Editing a nanobody against a Nocardioides DUF1949 protein

The target is a DUF1949 domain-containing protein from Nocardioides.

Target sequence, possibly a single domain: MRAALEAAGTRERRLLREVGLEVEHAEAGRVEGELRSRGVELLDVQWGASVHLVLGVAPSDDAATRALLAEVTAGAAEPVALGERWVDVGGVAGA

Starting nanobody, numbered sequentially rather than by an antibody scheme: DVQLQASGGGSVQAGGSLRLSCVASQNISSFPYMGWYRQVPGSQRERVALIYFGITLYAGSVEGRFTISRDNAKNSIYLQMNNLKPEDSAVYYCRARGSGDYWGQGTQVTVSS

In silico complex, binder last:
């Protein structure tokens, strides 16, 4: 109801934390695949000498995602908080 | 300690453009996280634009209108702000984060309708 009332200004939203992760080029495919297979949302990927990923993490998944990152990278990567975004829960006005 | 000097603010009519500059007192290549934030009195600072290594992130309200860029040779980051709206009026702060977390003093942007 709220989203339909103010299509341009206010609607149902969920908070998504943006988390940066640096991965060595040789491991990037494996890490990306494991994260995707576990349902982690990847917002952006940049390929260079190192690979940088930006993950979208719901607050309720924060602890589980941190544990997963530590496991997948054997504790080597240091996730970095980059900010937050509000994303529209799908719907009639959201595109 | 790193000092950040923001400049380029001013008054402009809606639809106009401004370019903000932020010059660091030291080499910025060691800061993987640099960005622009803004604050309206009584509110928390909000992230407007960020460079994380080669990735740029923008607040939804400015995407498509603002562009952040970085010039390591000049120890500077910039924010090109196009198609400005009254709701973009705020004090804009630059930030550098790495082994430390540093903020500039801010530059005022005022957009009149």
């Amino acid at each position: 109801m709220r989203a339909a009332l103010e299509a341009a200004g206010t609607r149902e939203r969920r908070l998504l934390r943006e988390v940066g992760l640096e991965v060595e080029h040789a491991e990037a495919g494996r890490v990306e695949g494991e994260l995707r297979s576990r349902g982690v949302e990847l917002l952006d990927v940049q390929w260079g000498a190192s690979v940088h990923l930006v993950l979208g993490v719901a607050p309720s998944d924060d602890a589980a995602t941190r544990a997963l990152l530590a496991e997948v990278t054997a504790g080597a990567a240091e996730p970095v908080a980059l900010g937050e975004r509000w994303v529209d829960v799908g719907g009639v006005a959201g595109a | 300690d790193v000092q950040l000097q923001a400049s380029g603010g001013g008054s402009v009519q809606a639809g106009g453009s401004l370019r903000l500059s932020c010059v660091a007192s030291q080499n910025i290549s060691s800061f993987p996280y640099m960005g622009w934030y803004r604050q309206v009195p009584g509110s928390q600072r909000e992230r407007v634009a960020l460079i994380y290594f080669g990735i740029t992130l923008y607040a939804g309200s400015v995407e498509g209108r603002f562009t952040i860029s970085r010039d390591n040779a000049k120890n500077s980051i910039y924010l090109q702000m196009n198609n400005l709206k009254p709701e973009d009026s705020a004090v804009y702060y630059c930030r550098a984060r790495g082994s430390g977390d540093y903020w500039g003093q801010g530059t005022q942007v005022t957009v009149s309708s």

All structures and binding effects described here are computed, and none has been measured.

1. The L50M mutant, edited in CDR2, ranks worse than the starting design. Binder Leu50 rests against target Leu82, whereas the methionine version cannot be placed reliably on the target. Methionine is also hydrophobic, but its flexible, unbranched chain may fit Leu82 less snugly. The starting design remains the parent sequence.

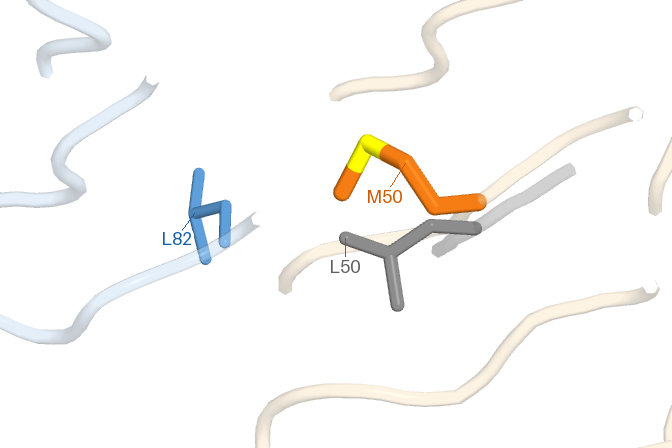
L50M beside target Leu82, with the old side chain gray, the new one orange and the target blue. Throughout, dashed lines are the polar contacts of just the one model drawn; some don't hold up in repeat predictions, and the text doesn't count them.

2. With I55F in CDR2, the nanobody is predicted to bind far worse. Binder Ile55 lies across the target's strand residues Asp44, Gln46, His52 and Val54, and the mutant has no dependable binding geometry. A rigid ring is probably too bulky for this spot, and isoleucine stays.

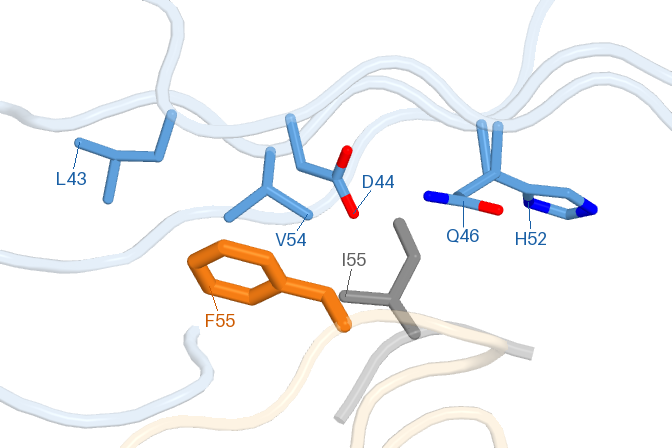
I55F among target Leu43, Asp44, Gln46, His52 and Val54.

3. Y52W, in CDR2, outperforms the parent sequence in silico. Binder Tyr52 touches target Gly20 and Leu82 and hydrogen bonds to the Leu21 backbone. Trp52 gives up that bond but covers target Gly20, Leu21, His52, Val80 and Leu82, while binder Ile55 loses contact with target Asp44. Because glycine has no side chain, Gly20 plausibly leaves room for the broad indole to lie close to the strands. The edit is carried forward.

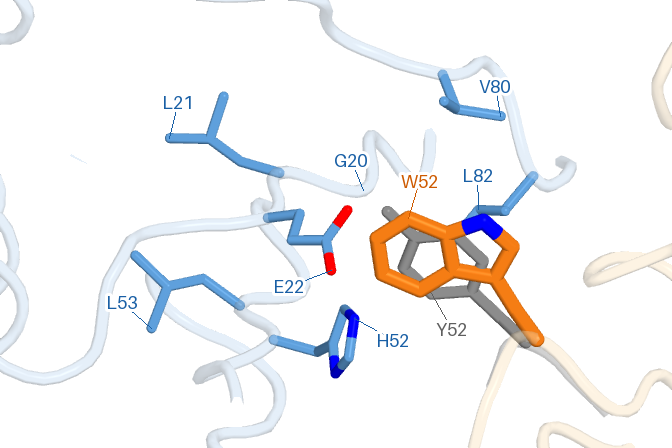
Y52W with target residues including Gly20, Leu21, His52, Val80 and Leu82.

4. The CDR2 edit G54L is favored by the calculation. Binder Gly54 makes a backbone hydrogen bond to target Gln46, whereas Leu54 only grazes that residue. These contacts do not explain the gain, though replacing glycine may make the loop less flexible. Leu54 joins Trp52 in the parent sequence.

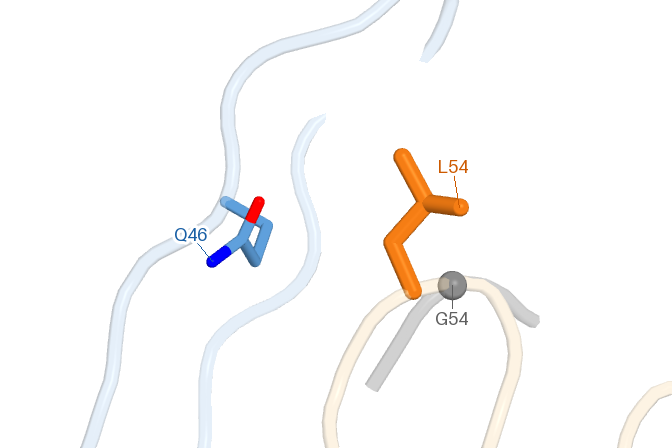
G54L next to target Gln46.

5. On making L57V in CDR2, the modelled interface deteriorates sharply. In the parent sequence, binder Leu57 leans on target Glu18 and Leu82, but with valine the placement of the nanobody becomes uncertain. Valine is shorter and branches closer to the backbone, so it may fail to reach these partners. The edit is dropped.

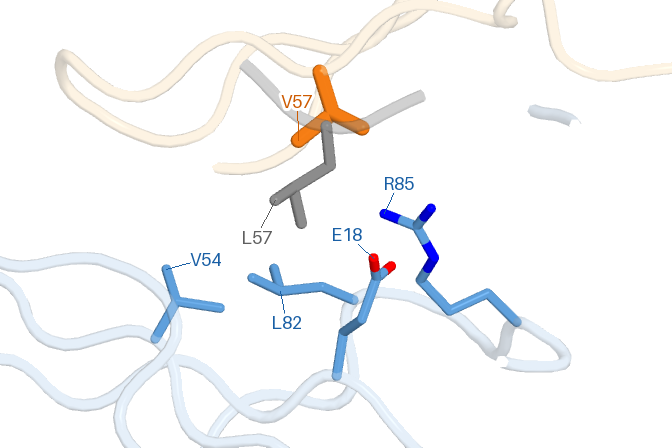
L57V with target Glu18, Val54, Leu82 and Arg85.

6. F53M and I55P, made together in CDR2, rank far worse and are discarded. Binder Phe53 normally meets target His52, and binder Ile55 meets target Gln46, His52 and Val54. No trustworthy complex emerges for the mutant. Methionine removes an aromatic face, and proline restricts the backbone and removes its amide hydrogen, so either edit or both could be responsible.

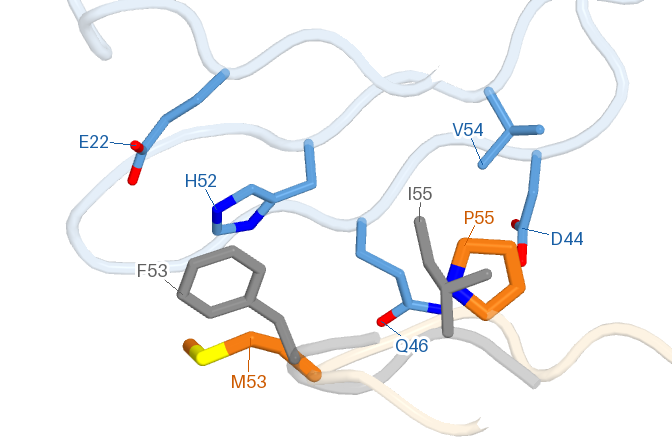
F53M and I55P laid onto the earlier design's pose, with target Glu22, Asp44, Gln46, His52 and Val54.

7. The CDR2 mutant L57Y underperforms badly in silico. Binder Leu57's packing against target Glu18 and Leu82 gives way to a poorly defined complex. Since both smaller valine and larger tyrosine lose ground, the position appears to need a particular shape. Leucine is retained.

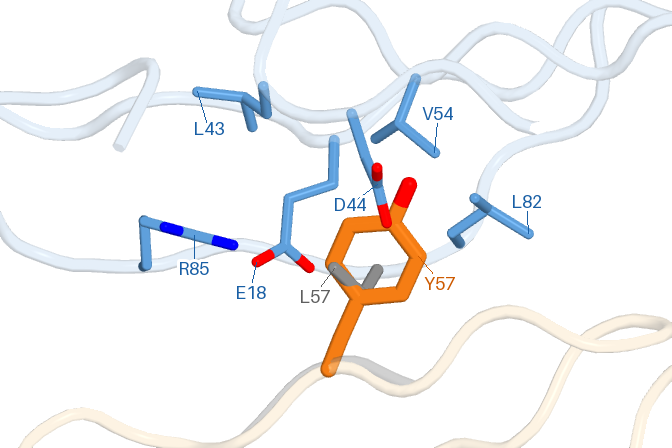
L57Y laid onto the earlier design's pose, with target residues including Glu18, Val54 and Leu82.

8. L57E, at the same CDR2 position, is strongly disfavored by the calculation. It puts a carboxylate where binder Leu57 touches the target's acidic Glu18 and nonpolar Leu82. Repulsion and the cost of burying a charge are plausible causes, although the mutant's position is too uncertain to show either. The parent sequence stands.

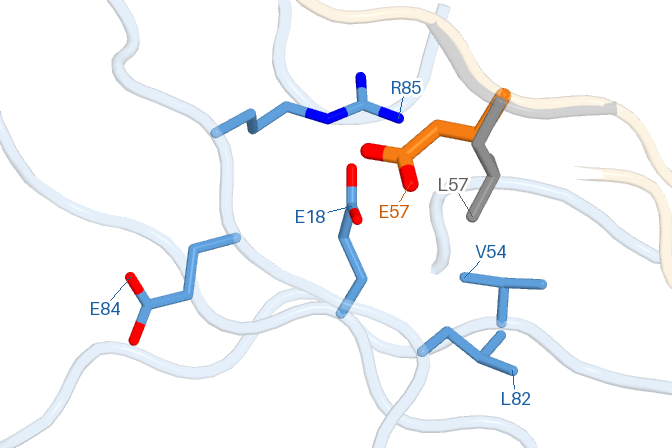
L57E superimposed on the earlier design's pose, near target Glu18, Val54, Leu82, Glu84 and Arg85.

9. L54I, in CDR2, is predicted to bind worse and is not kept. Binder Ile54 actually sits more fully against target Gln46 than Leu54 does, so the contacts do not account for the loss. Closer packing at one residue need not improve the whole design.

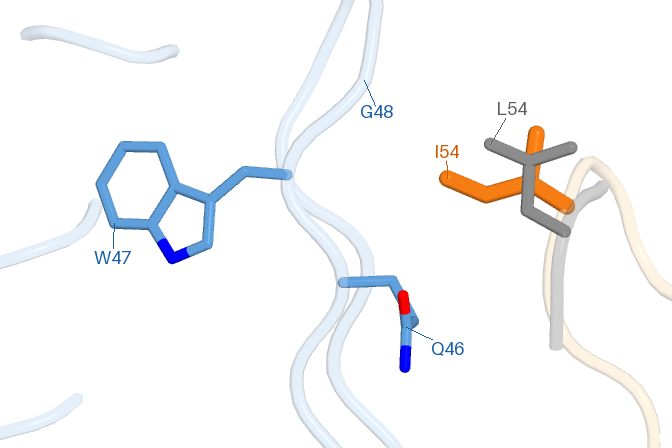
L54I alongside target Gln46, Trp47 and Gly48.

10. With L54T, the modelled interface is essentially as good as before. Binder Thr54 brushes target Gln46 as lightly as Leu54 does, suggesting that this CDR2 position does not require a large hydrophobic group. Threonine branches at its beta carbon just as isoleucine does, so branching alone cannot explain the L54I result. The parent sequence keeps Leu54.

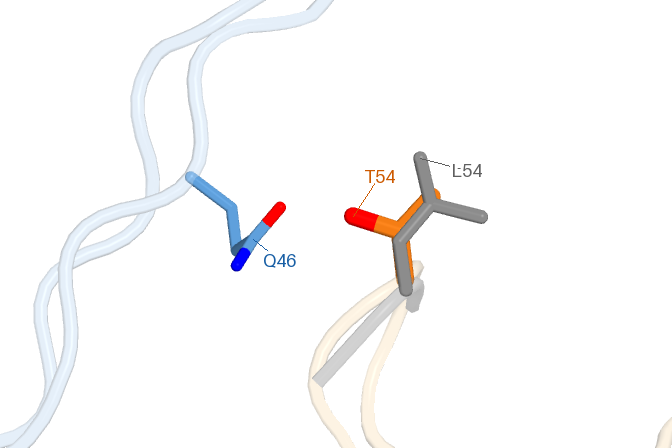
L54T beside target Gln46.

11. The L57G mutant ranks far worse and is set aside. Glycine removes the CDR2 side chain that reaches target Glu18 and Leu82, and the nanobody finds no convincing place on the target. Lost packing and a looser backbone may both contribute.

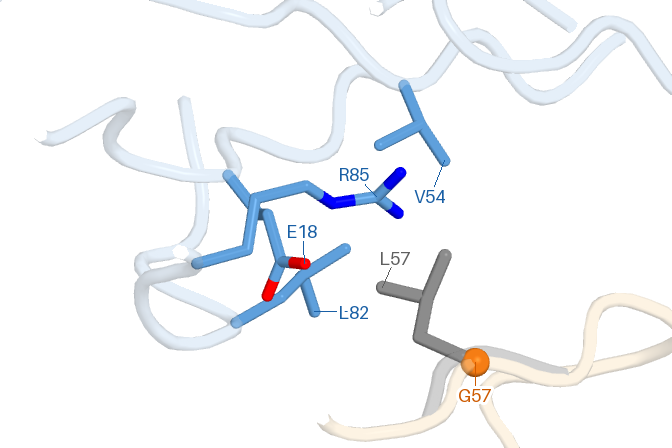
L57G laid onto the earlier design's pose, with target Glu18, Val54, Leu82 and Arg85.

12. Combining L54I in CDR2 with R97K in CDR3 gives a mutant that is predicted to bind much worse. Binder Ile54 again turns a light touch on target Gln46 into packing. Binder Arg97 hydrogen bonds to the backbone of target Ala81, whereas Lys97 holds no lasting contact. L54I alone costs less, which suggests that R97K adds to the loss, perhaps because lysine keeps the charge but lacks arginine's reach and spread of hydrogen bond donors. Neither edit is kept.

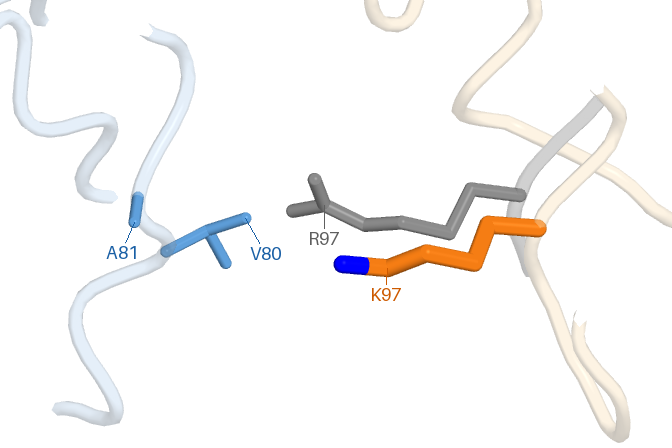
R97K near target Val80 and Ala81.

13. With L57H in CDR2, the modelled interface deteriorates severely, so the edit is rejected. A flat, polar imidazole replaces the aliphatic group that meets target Glu18 and Leu82, and the binding arrangement becomes unreliable. This again points to a need for leucine's shape and nonpolar surface.

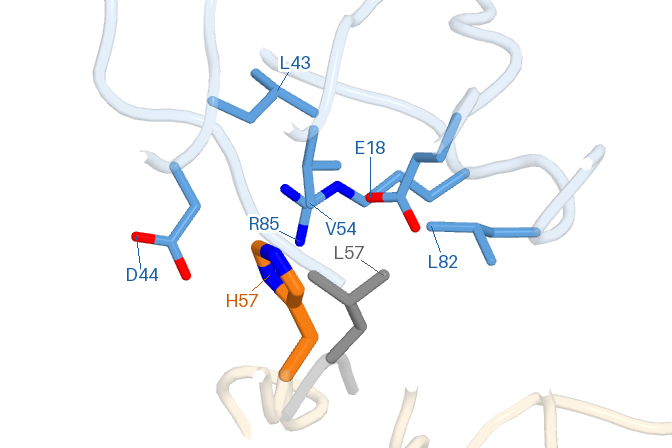
L57H with target residues including Glu18, Asp44, Val54 and Leu82.

14. W52F, in CDR2, underperforms by a wide margin in silico. Binder Trp52 spans target Gly20, Leu21, His52, Val80 and Leu82, while the mutant has no well-defined fit. Phenylalanine offers neither tryptophan's breadth nor the hydrogen bonding of the original tyrosine, which may be why being aromatic is not enough. Trp52 stays.

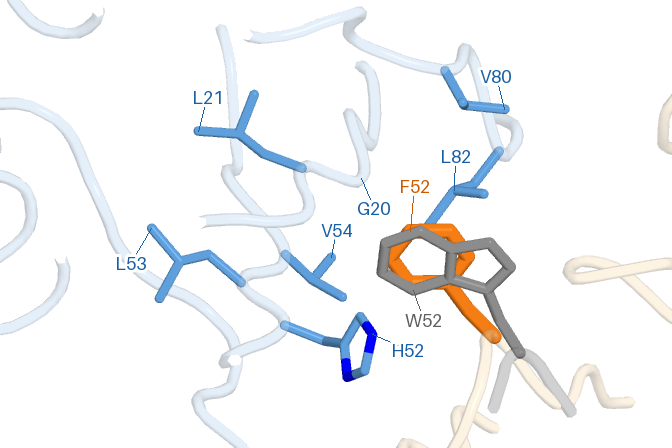
W52F with target residues including Gly20, Leu21, His52, Val80 and Leu82.

15. The pair F53R in CDR2 and R97M in CDR3 is heavily disfavored by the calculation. A flexible cation replaces the ring against target His52, and methionine's side chain cannot donate a hydrogen bond to the target Ala81 backbone as arginine's can. The resulting complex is too uncertain to read, and the two effects cannot be separated. Both edits are dropped.

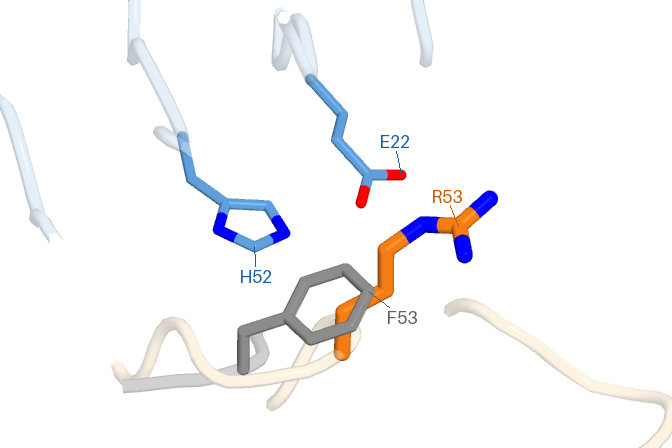
F53R beside target Glu22 and His52.

16. With P32E in CDR1 and T56K in CDR2, the modelled interface improves. Binder Pro32 has no persistent partner, but Glu32 lies against target Val80, presumably through its methylene groups. Neither threonine nor lysine at binder position 56 steadily touches the target. Elsewhere, binder Tyr33 gains packing with target Val80 and loses its hydrogen bond to the Leu82 backbone, and binder Leu54 settles onto target Gln46. Binder Ile55 leaves target His52, binder Arg97 loses its bond to target Ala81, and the binder's framework Arg47 comes near the like-charged target Arg85. Fuller coverage of Val80 may outweigh these costs, but neither edit can be credited alone. Both enter the parent sequence.

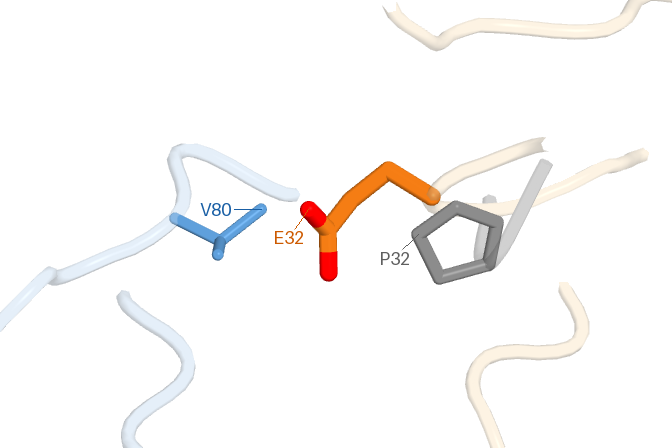
P32E near target Val80, with the old binder laid onto the new pose.

17. F53N, in CDR2, ranks worse than the new parent sequence. Binder Asn53 still touches target His52 and adds a hydrogen bond to it. Binder Trp52 also reaches target Val54, binder Ile55 regains His52, and binder Arg47 is no longer close to target Arg85. These apparently helpful changes do not explain the outcome, though a polar amide may cost more to bury than a phenyl ring. Phe53 is retained.

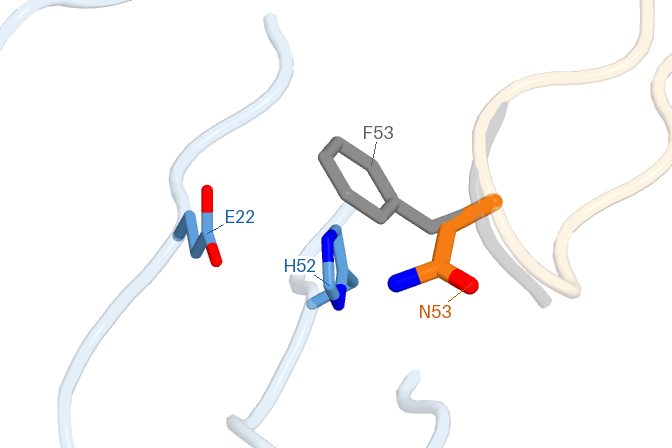
F53N with target Glu22 and His52.

18. The CDR2 mutant L50S is predicted to bind far worse and is discarded. Binder Ser50 only skims target Leu82, which Leu50 covers, and binder Glu32 and Tyr33 both leave target Val80. Binder Tyr33 and Arg47 gain hydrogen bonds to the backbones of target Leu82 and Glu84, respectively, and binder Trp52 picks up target Val54. These gains seem unable to repay the lost hydrophobic packing.

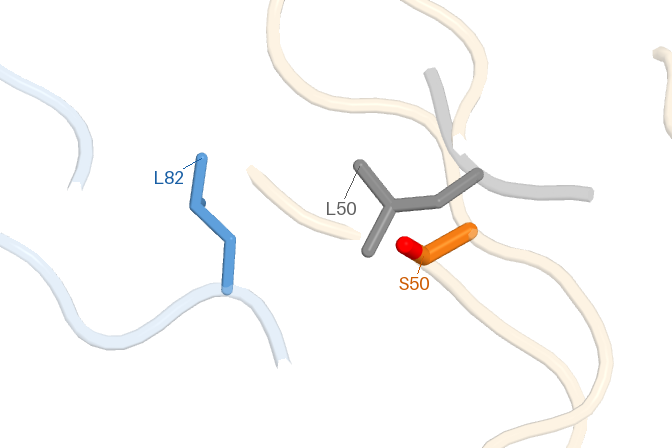
L50S next to target Leu82.

19. L50V with L57Q, both in CDR2, greatly underperforms in silico. The two binder leucines each touch target Leu82, and with a shorter valine and a polar glutamine no reliable binding mode appears. The loss cannot be assigned to one edit, although it agrees with the single edits at both positions. The parent sequence is unchanged.

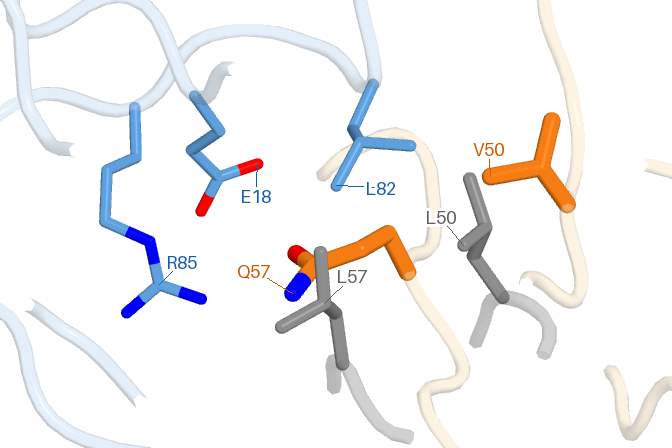
L50V and L57Q with target Glu18, Leu82 and Arg85.

The best design carries P32E, Y52W, G54L and T56K. It is predicted to bind far better than the starting nanobody, and its interface is modelled with confidence.

Final sequence: DVQLQASGGGSVQAGGSLRLSCVASQNISSFEYMGWYRQVPGSQRERVALIWFLIKLYAGSVEGRFTISRDNAKNSIYLQMNNLKPEDSAVYYCRARGSGDYWGQGTQVTVSS

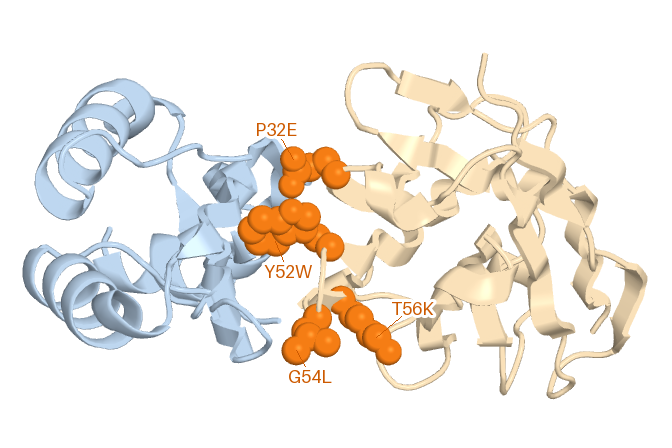
The whole final complex, with the target pale blue, the binder pale orange and the side chains that differ from the start as orange spheres.

For this target, the predictions favor a binder that covers the strand surface around target Leu82, Val80, Gly20 and His52, mostly with CDR2. They prefer a broad tryptophan at binder position 52, leucines at 50 and 57 against target Leu82, phenylalanine at 53 against target His52, and isoleucine at 55 across target Asp44, Gln46 and Val54. Binder position 54 is more permissive, with leucine and threonine about equal and glycine and isoleucine behind them.

Outside CDR2, binder Tyr33 covers target Val80 and Leu82, and binder Arg47 forms a salt bridge with target Glu18 and a hydrogen bond to the Leu82 backbone, though neither is tested by an edit. Binder Glu32 adds contact with Val80 and is favored as a pair with Lys56. The predictions argue against resizing the two leucines on Leu82 or making them polar, shrinking Trp52, placing a bulky ring at 55, or trading nonpolar packing for extra hydrogen bonds.